User: The target is a DDE domain-containing transposase (IS204/IS1001/IS1096/IS1165) from Ferrimicrobium acidiphilum, possibly just one domain.

Target sequence: MADPFHLIKIANTRLDETRRRVQQNILGHRGRGGDPLYRIRRLLNMAKEKLTEGANDKLTRFLEAGDPDNEVATSWRAKESLRELYTYRDPDLARDHLDALISDFTDNQRPPEVQLLGRTLKSWHDEIPAQ

Starting antibody Fv: VH: QVQLQQSGADLVRPGASVKLSCTASGFLITLYDIHWVKQRPEQGLEWIGRIIPMLGSAKYAPKFQDKATLTADTSSNTAYLQLSSLTSEDTAVYYCGRRQYHLSWGQGTTLTVSS VL: DIVMTQSQKLMSTSVGDRVSITCKASQIINNRLAWYQQKPGQSPKPLIYLASKRNTGVPDRFTGSGSGTDFTLTINNVQSDDLADYFCLQLYSSSLTFGAGTKLELK

Where is the site?

Model: It spans target helices carrying K48, T60, E64, W76, R77, S81, A100 and D104, plus loops around D69 and R110. Numbering runs sequentially along each chain. All structures and outcomes here are model predictions, not experimental measurements.

User: Step 1 makes heavy-chain M to E at position 54 and Q to D at position 100. M54 lies against target K48, W76, R77, E80 and S81; Q100 grazes D107, Q109 and R110. What would you expect?

Model: Expect much weaker binding. E54 forms a salt bridge with target K48, and D100 with R110, but position 54 loses its backbone hydrogen bond to K48 and its contact with R77, E80 and S81. The new charge pairs probably cannot repay that lost packing.

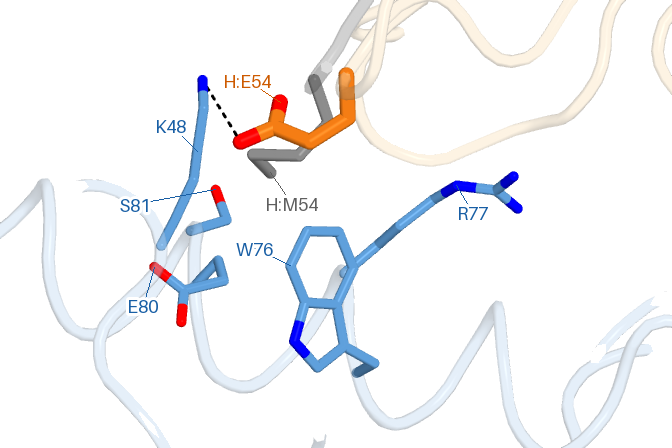
Heavy-chain M to E at position 54 beside target K48, W76 and R77, with the old side chain gray, the new orange and target residues blue. These views use one predicted model apiece and draw its polar contacts as dashes; the text counts only contacts that most of the models share.

User: Step 2 makes heavy-chain Y to F at position 32 and light-chain Y to N at position 49. Y32 hydrogen-bonds to target D104 and touches R110; Y49 rests against Q109. Does this bind more tightly than the working design?

Model: No, predicted binding is essentially unchanged, so neither is kept. F32 retains target R110 but loses D104, and N49 only brushes Q109. The heavy-chain tyrosine's hydroxyl and the light-chain ring both seem dispensable.

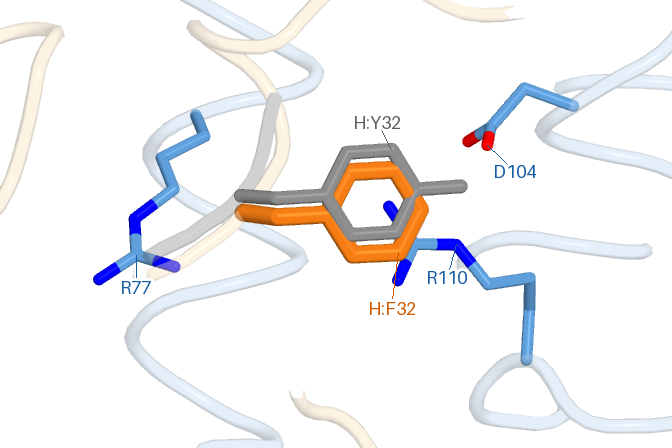
Heavy-chain Y to F at position 32, near target D104 and R110.

User: Step 3 is heavy-chain Y to H at position 101, where the tyrosine leans on target Q109. Is that bad news for binding?

Model: No, the prediction is neutral, and Y101 stays. Histidine keeps that contact and adds a backbone hydrogen bond to target Q109, apparently an even trade between polar rings.

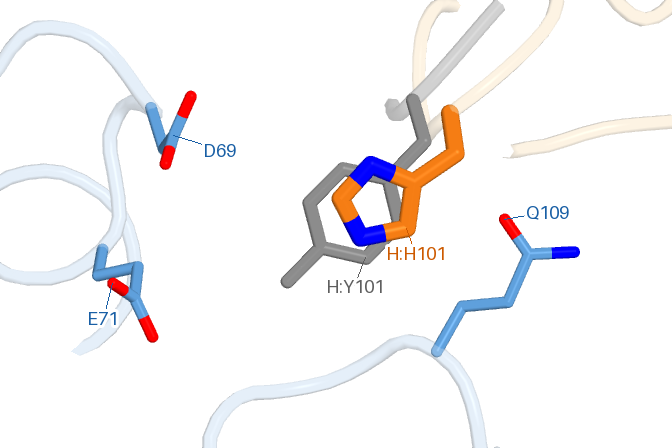
Heavy-chain Y to H at position 101, near target Q109.

User: Step 4 combines heavy-chain Y to F at position 32 and S to E at position 57 with light-chain Y to L at position 49. The tyrosines touch the same partners as before; S57 skims target T60. What should I expect?

Model: Expect far weaker binding. F32 again loses target D104, and L49 has no lasting contact. E57 hydrogen-bonds to T60 but approaches the target's own D57. Since F32 was tolerated earlier, repulsion at the long glutamate's tip is a plausible, unisolated cause.

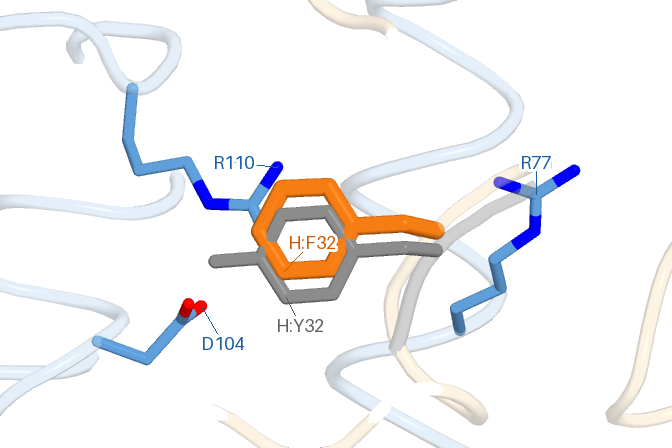
Heavy-chain Y to F at position 32, with target R77, D104 and R110.

User: Step 5 makes heavy-chain Y to K at position 32, heavy-chain Q to K at position 100 and light-chain R to N at position 32. Y32 and Q100 border target R110, while R32 salt-bridges D69. Is binding tighter?

Model: No, it is predicted to be far weaker, and the complex cannot be placed reliably. Lysines near target R110 and a lost D69 bridge could both hurt, but there are no dependable contacts to check.

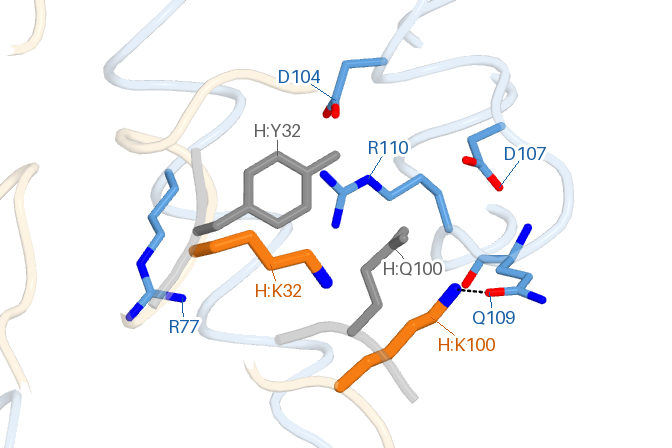
Heavy-chain Y to K at position 32 and Q to K at position 100, near target D104 and R110.

User: Step 6 makes heavy-chain L to M at position 28 and L to I at position 31, plus light-chain Y to L at position 49. L28 touches target A100, and Y49 touches Q109. L31 nestles among R77, L101, D104 and F105, its backbone bonded to R110. Bad news?

Model: Yes, predicted binding suffers. M28 adds target H97 and L101, and L49 hardly reaches Q109. I31 gains S81 but loses L101, D104 and R110, so isoleucine's branching may fit this hollow poorly.

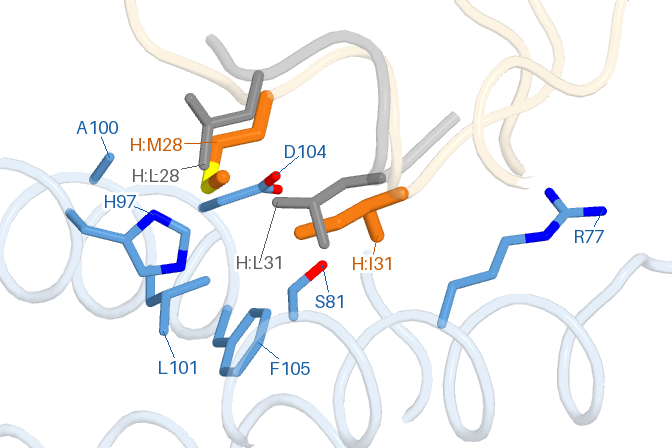
Heavy-chain L to I at position 31 and L to M at position 28, near target A100, L101 and F105.

User: Step 7 is heavy-chain T to E at position 30, where threonine lightly touches target R77, S81 and E84. What would you expect?

Model: Expect stronger binding; this becomes the working design. E30 reaches target S81 and hydrogen-bonds to it. That apparently outweighs the like charge of nearby E84 and a lost bond from heavy-chain D33 to target N70.

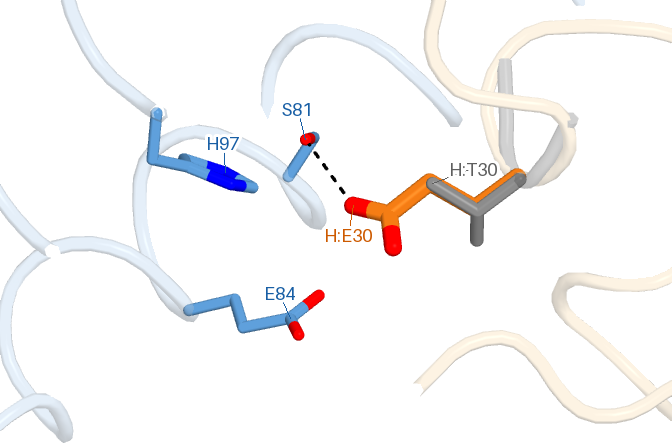
Heavy-chain T to E at position 30, near target S81 and E84.

User: Step 8 makes heavy-chain L to W at position 31 and K to R at position 59. L31 fills the hollow by target F105; K59 salt-bridges E64. Does it beat the working design?

Model: No, modelled binding is much weaker. R59 preserves the bridge, but W31 loses target R77, F105 and R110 while gaining A100. Heavy-chain L28 and E30 also lose contacts, suggesting that the bulky ring displaces the loop.

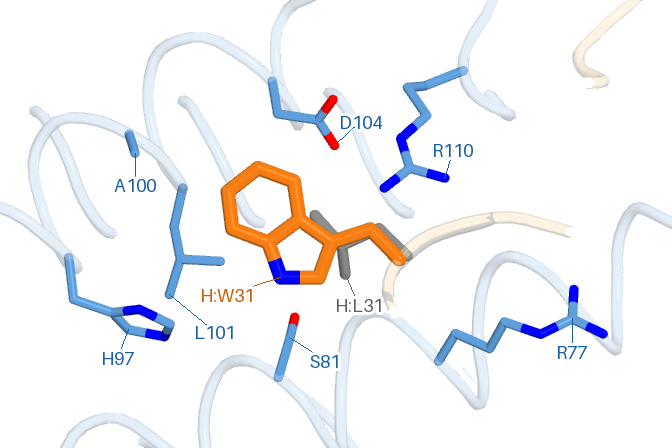
Heavy-chain L to W at position 31, near target A100, L101 and D104.

User: Step 9 is heavy-chain L to V at position 28. The leucine now lies against target H97 and A100. Does binding suffer?

Model: Yes, it is predicted to weaken, so L28 stays. Valine keeps target H97 but loses A100, probably because it is too short to cover both.

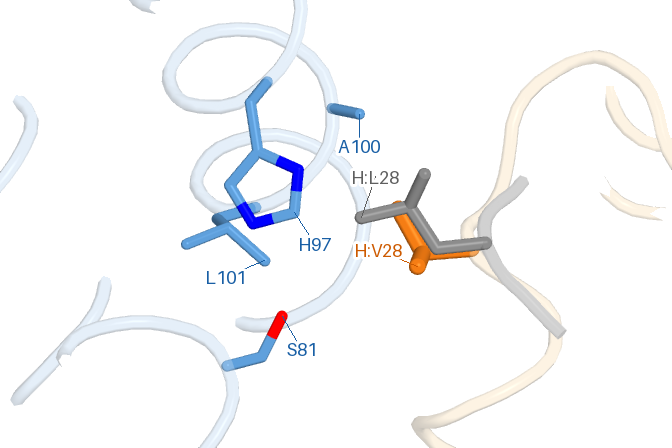
Heavy-chain L to V at position 28, near target H97 and A100.

User: Step 10 makes heavy-chain L to E at position 31 and M to W at position 54. L31 occupies its hollow; M54 stretches from target K48 across W76 to S81. What should I expect?

Model: Expect a large drop in binding. E31 bridges to target R110 and bonds to S81, but loses L101 and F105 and sits near acidic D104. W54 retains only R77. Both positions give up packing, so either could be responsible.

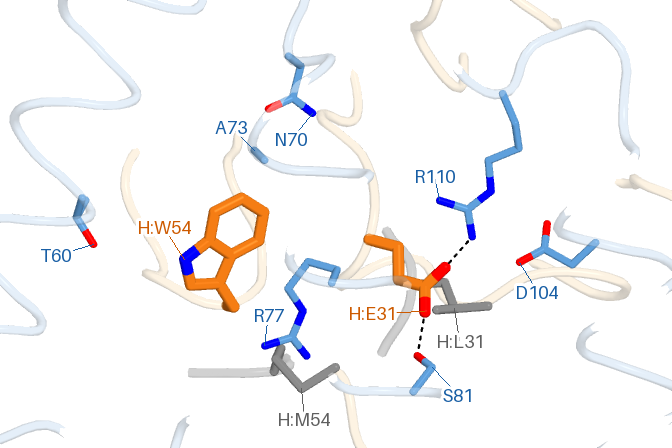
Heavy-chain L to E at position 31 and M to W at position 54, near target R77, D104 and R110.

User: Step 11 makes heavy-chain L to N at position 31 and light-chain Y to D at position 49, whose partners include target F105 and Q109 respectively. Any tighter?

Model: No, computed binding is weaker. N31 trades leucine's contacts for a hydrogen bond to target D104, and D49 just grazes Q109. Although similar in size, asparagine probably cannot replace leucine's nonpolar surface.

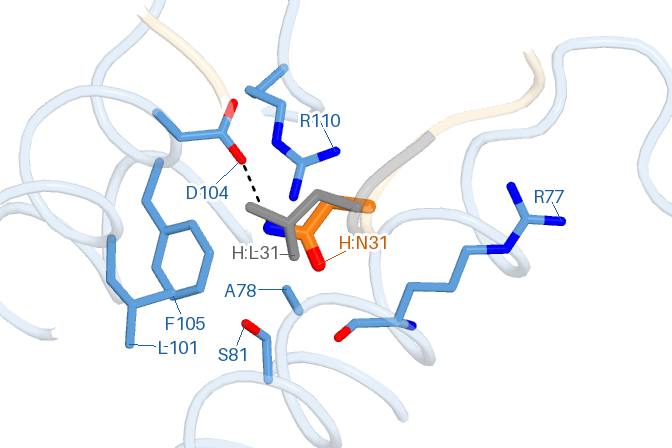
Heavy-chain L to N at position 31, near target L101, D104 and F105.

User: Step 12 makes heavy-chain R to F at position 99 and light-chain S to G at position 93. R99 brushes target P68; S93 has no lasting contact. Is that bad news?

Model: No, predicted binding rises, and both join the working design. F99 settles against target N70, while G93 stays out of contact. Heavy-chain D33 regains its N70 bond, Q100 bonds to R110, and Y101 moves from Q109 toward D69. The ring may seat this loop better, though its effect is not isolated.

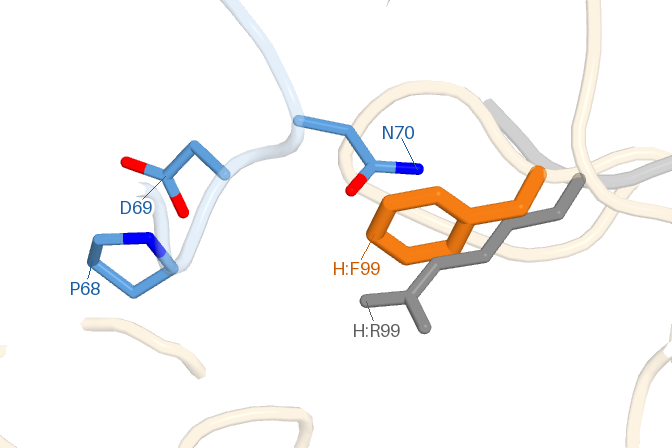
Heavy-chain R to F at position 99, near target P68, D69 and N70.

User: Step 13 makes heavy-chain L to V at position 31, Y to I at position 32 and Y to I at position 101. L31 and Y32 meet target D104 and R110; Y101 now touches D69 and bonds to E71. What would you expect?

Model: Expect much weaker binding, with no trustworthy placement of the antibody. Shortening the leucine while removing both rings may strip too much contact surface, but that is conjecture.

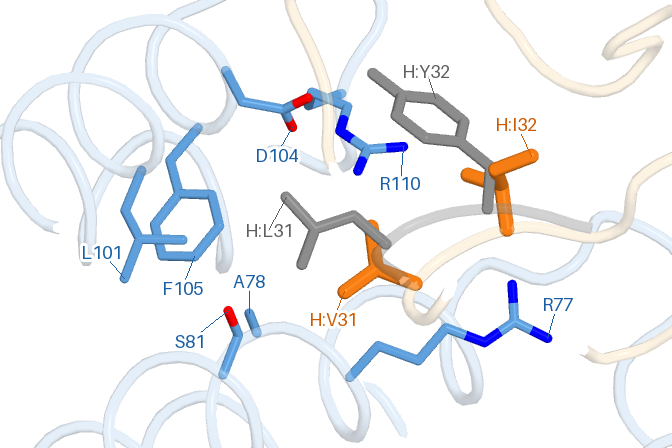
Heavy-chain L to V at position 31 and Y to I at position 32, overlaid on the earlier design's pose near target D104, F105 and R110.

User: Step 14 makes heavy-chain F to Y at position 27, E to V at position 30 and Y to W at position 101. F27 skims target D104, E30 bonds to S81, and Y101 to E71. Is binding tighter?

Model: No, it is predicted to fall sharply. Y27 makes no stable contact, V30 cannot bond to target S81, and W101 exchanges E71 for Q109. Heavy-chain D33 and F99 both lose target N70, so the damage is probably spread across loops.

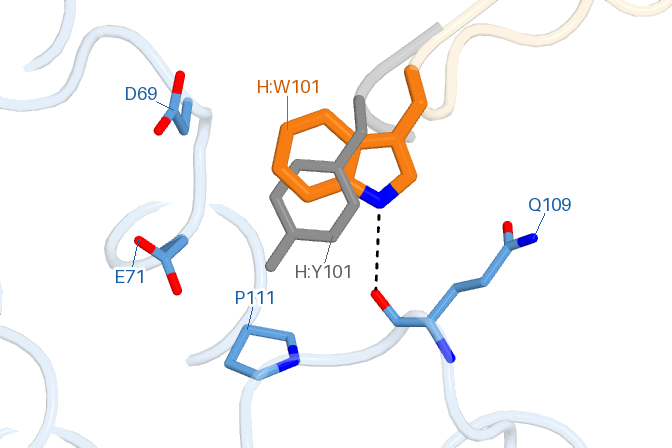
Heavy-chain Y to W at position 101, near target D69, E71 and Q109.

User: Step 15 makes heavy-chain Q to D at position 100 and Y to K at position 101. Q100 hydrogen-bonds to target R110; Y101 contacts D69 and E71. Bad news?

Model: Yes, modelled binding declines. D100 finds no steady partner, K101 only brushes target Q109, and the N70 contacts disappear. The charges look complementary, yet no salt bridge forms, perhaps because the loop shifts without its tyrosine.

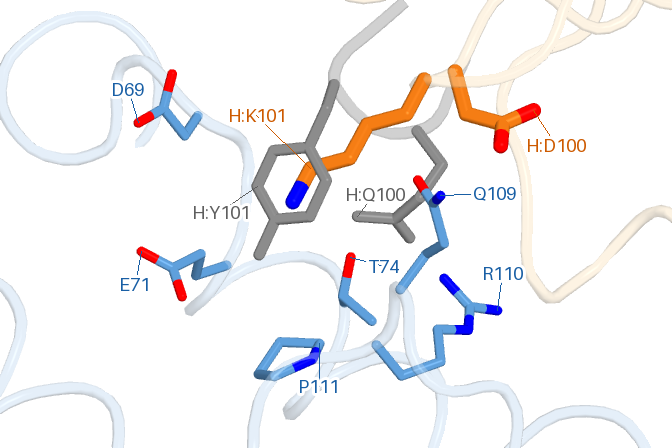
Heavy-chain Y to K at position 101 and Q to D at position 100, near target D69, E71 and R110.

User: Step 16 makes heavy-chain I to F at position 52, P to T at position 53 and S to D at position 57. I52 grazes target T60 and R77, P53 has no lasting contact, and S57 skims T60. What should I expect?

Model: Expect stronger binding; all three enter the working design. F52 lies against target W76 and R77, T53 remains out of contact, and D57 meets T60, though heavy-chain R50 loses its E64 bridge. Aromatic packing plausibly helps, and the shorter aspartate may avoid the repulsion glutamate met, but no mutation is isolated.

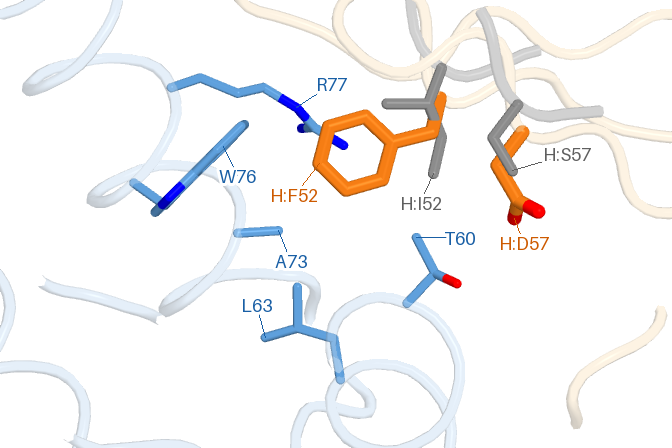
Heavy-chain I to F at position 52 and S to D at position 57, near target T60, W76 and R77.

User: Step 17 makes heavy-chain L to T at position 31, D to F at position 33 and F to S at position 52. All three old residues contact target R77, D33 through a salt bridge. Does this bind more tightly?

Model: No, predicted binding is far weaker, and the antibody shifts. T31 hydrogen-bonds to target D104 and R110, F33 touches N70, and S52 loses contact. All three release R77, which likely removes a central anchor.

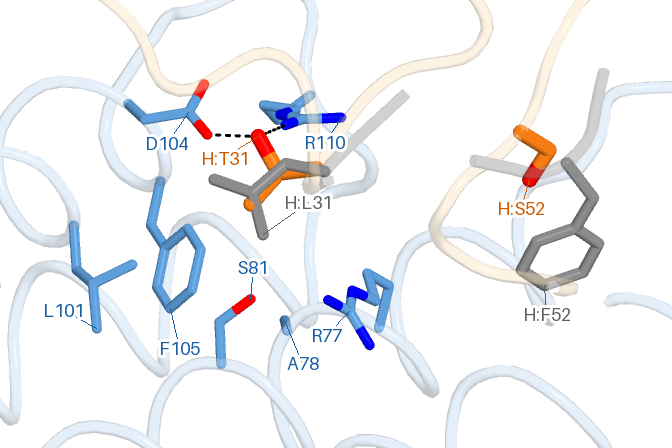
Heavy-chain L to T at position 31 and F to S at position 52, near target R77, D104 and R110.

User: Which design is best overall?

Model: The one from step 16, predicted to bind far better than the start, with a confidently modelled interface. It carries heavy-chain E30, F52, T53, D57 and F99, and light-chain G93.

Final sequence: VH: QVQLQQSGADLVRPGASVKLSCTASGFLIELYDIHWVKQRPEQGLEWIGRIFTMLGDAKYAPKFQDKATLTADTSSNTAYLQLSSLTSEDTAVYYCGRFQYHLSWGQGTTLTVSS VL: DIVMTQSQKLMSTSVGDRVSITCKASQIINNRLAWYQQKPGQSPKPLIYLASKRNTGVPDRFTGSGSGTDFTLTINNVQSDDLADYFCLQLYGSSLTFGAGTKLELK

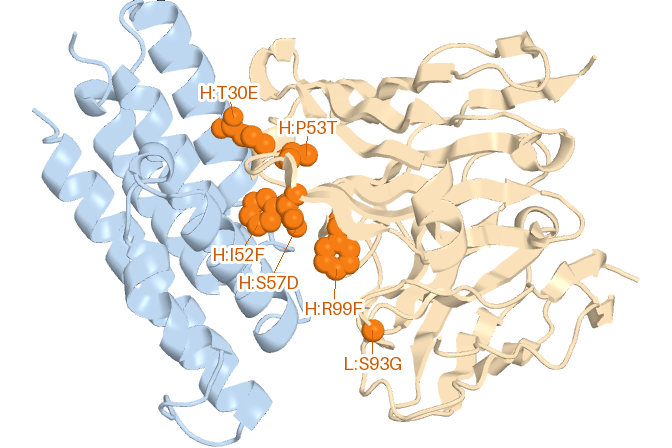
The whole final complex, target pale blue and binder pale orange, with side chains that differ from the start as orange spheres.

User: What does this target want from a binder?

Model: The predictions favor close packing around target W76, R77 and F105. On the heavy chain, that means leucine at 31, flexible methionine at 54, an aromatic ring at 52 and aspartate at 33 to pair with R77. Every variant replacing L31 or M54 ranks lower, though each carries other mutations too.

The clearest single-mutation evidence favors heavy-chain E30 reaching target S81, and L28 covering H97 and A100. At the edges, the favored design sets heavy-chain F99 against target N70, rings at heavy-chain 32 and 101 against R110 and D69, and Q100 against R110. Heavy-chain K59 and light-chain R32 supply positive charges for target E64 and D69.

The predictions argue against changing the size or polarity of heavy-chain 31, reaching a long acid toward target D57, and giving up snug packing for a hoped-for salt bridge.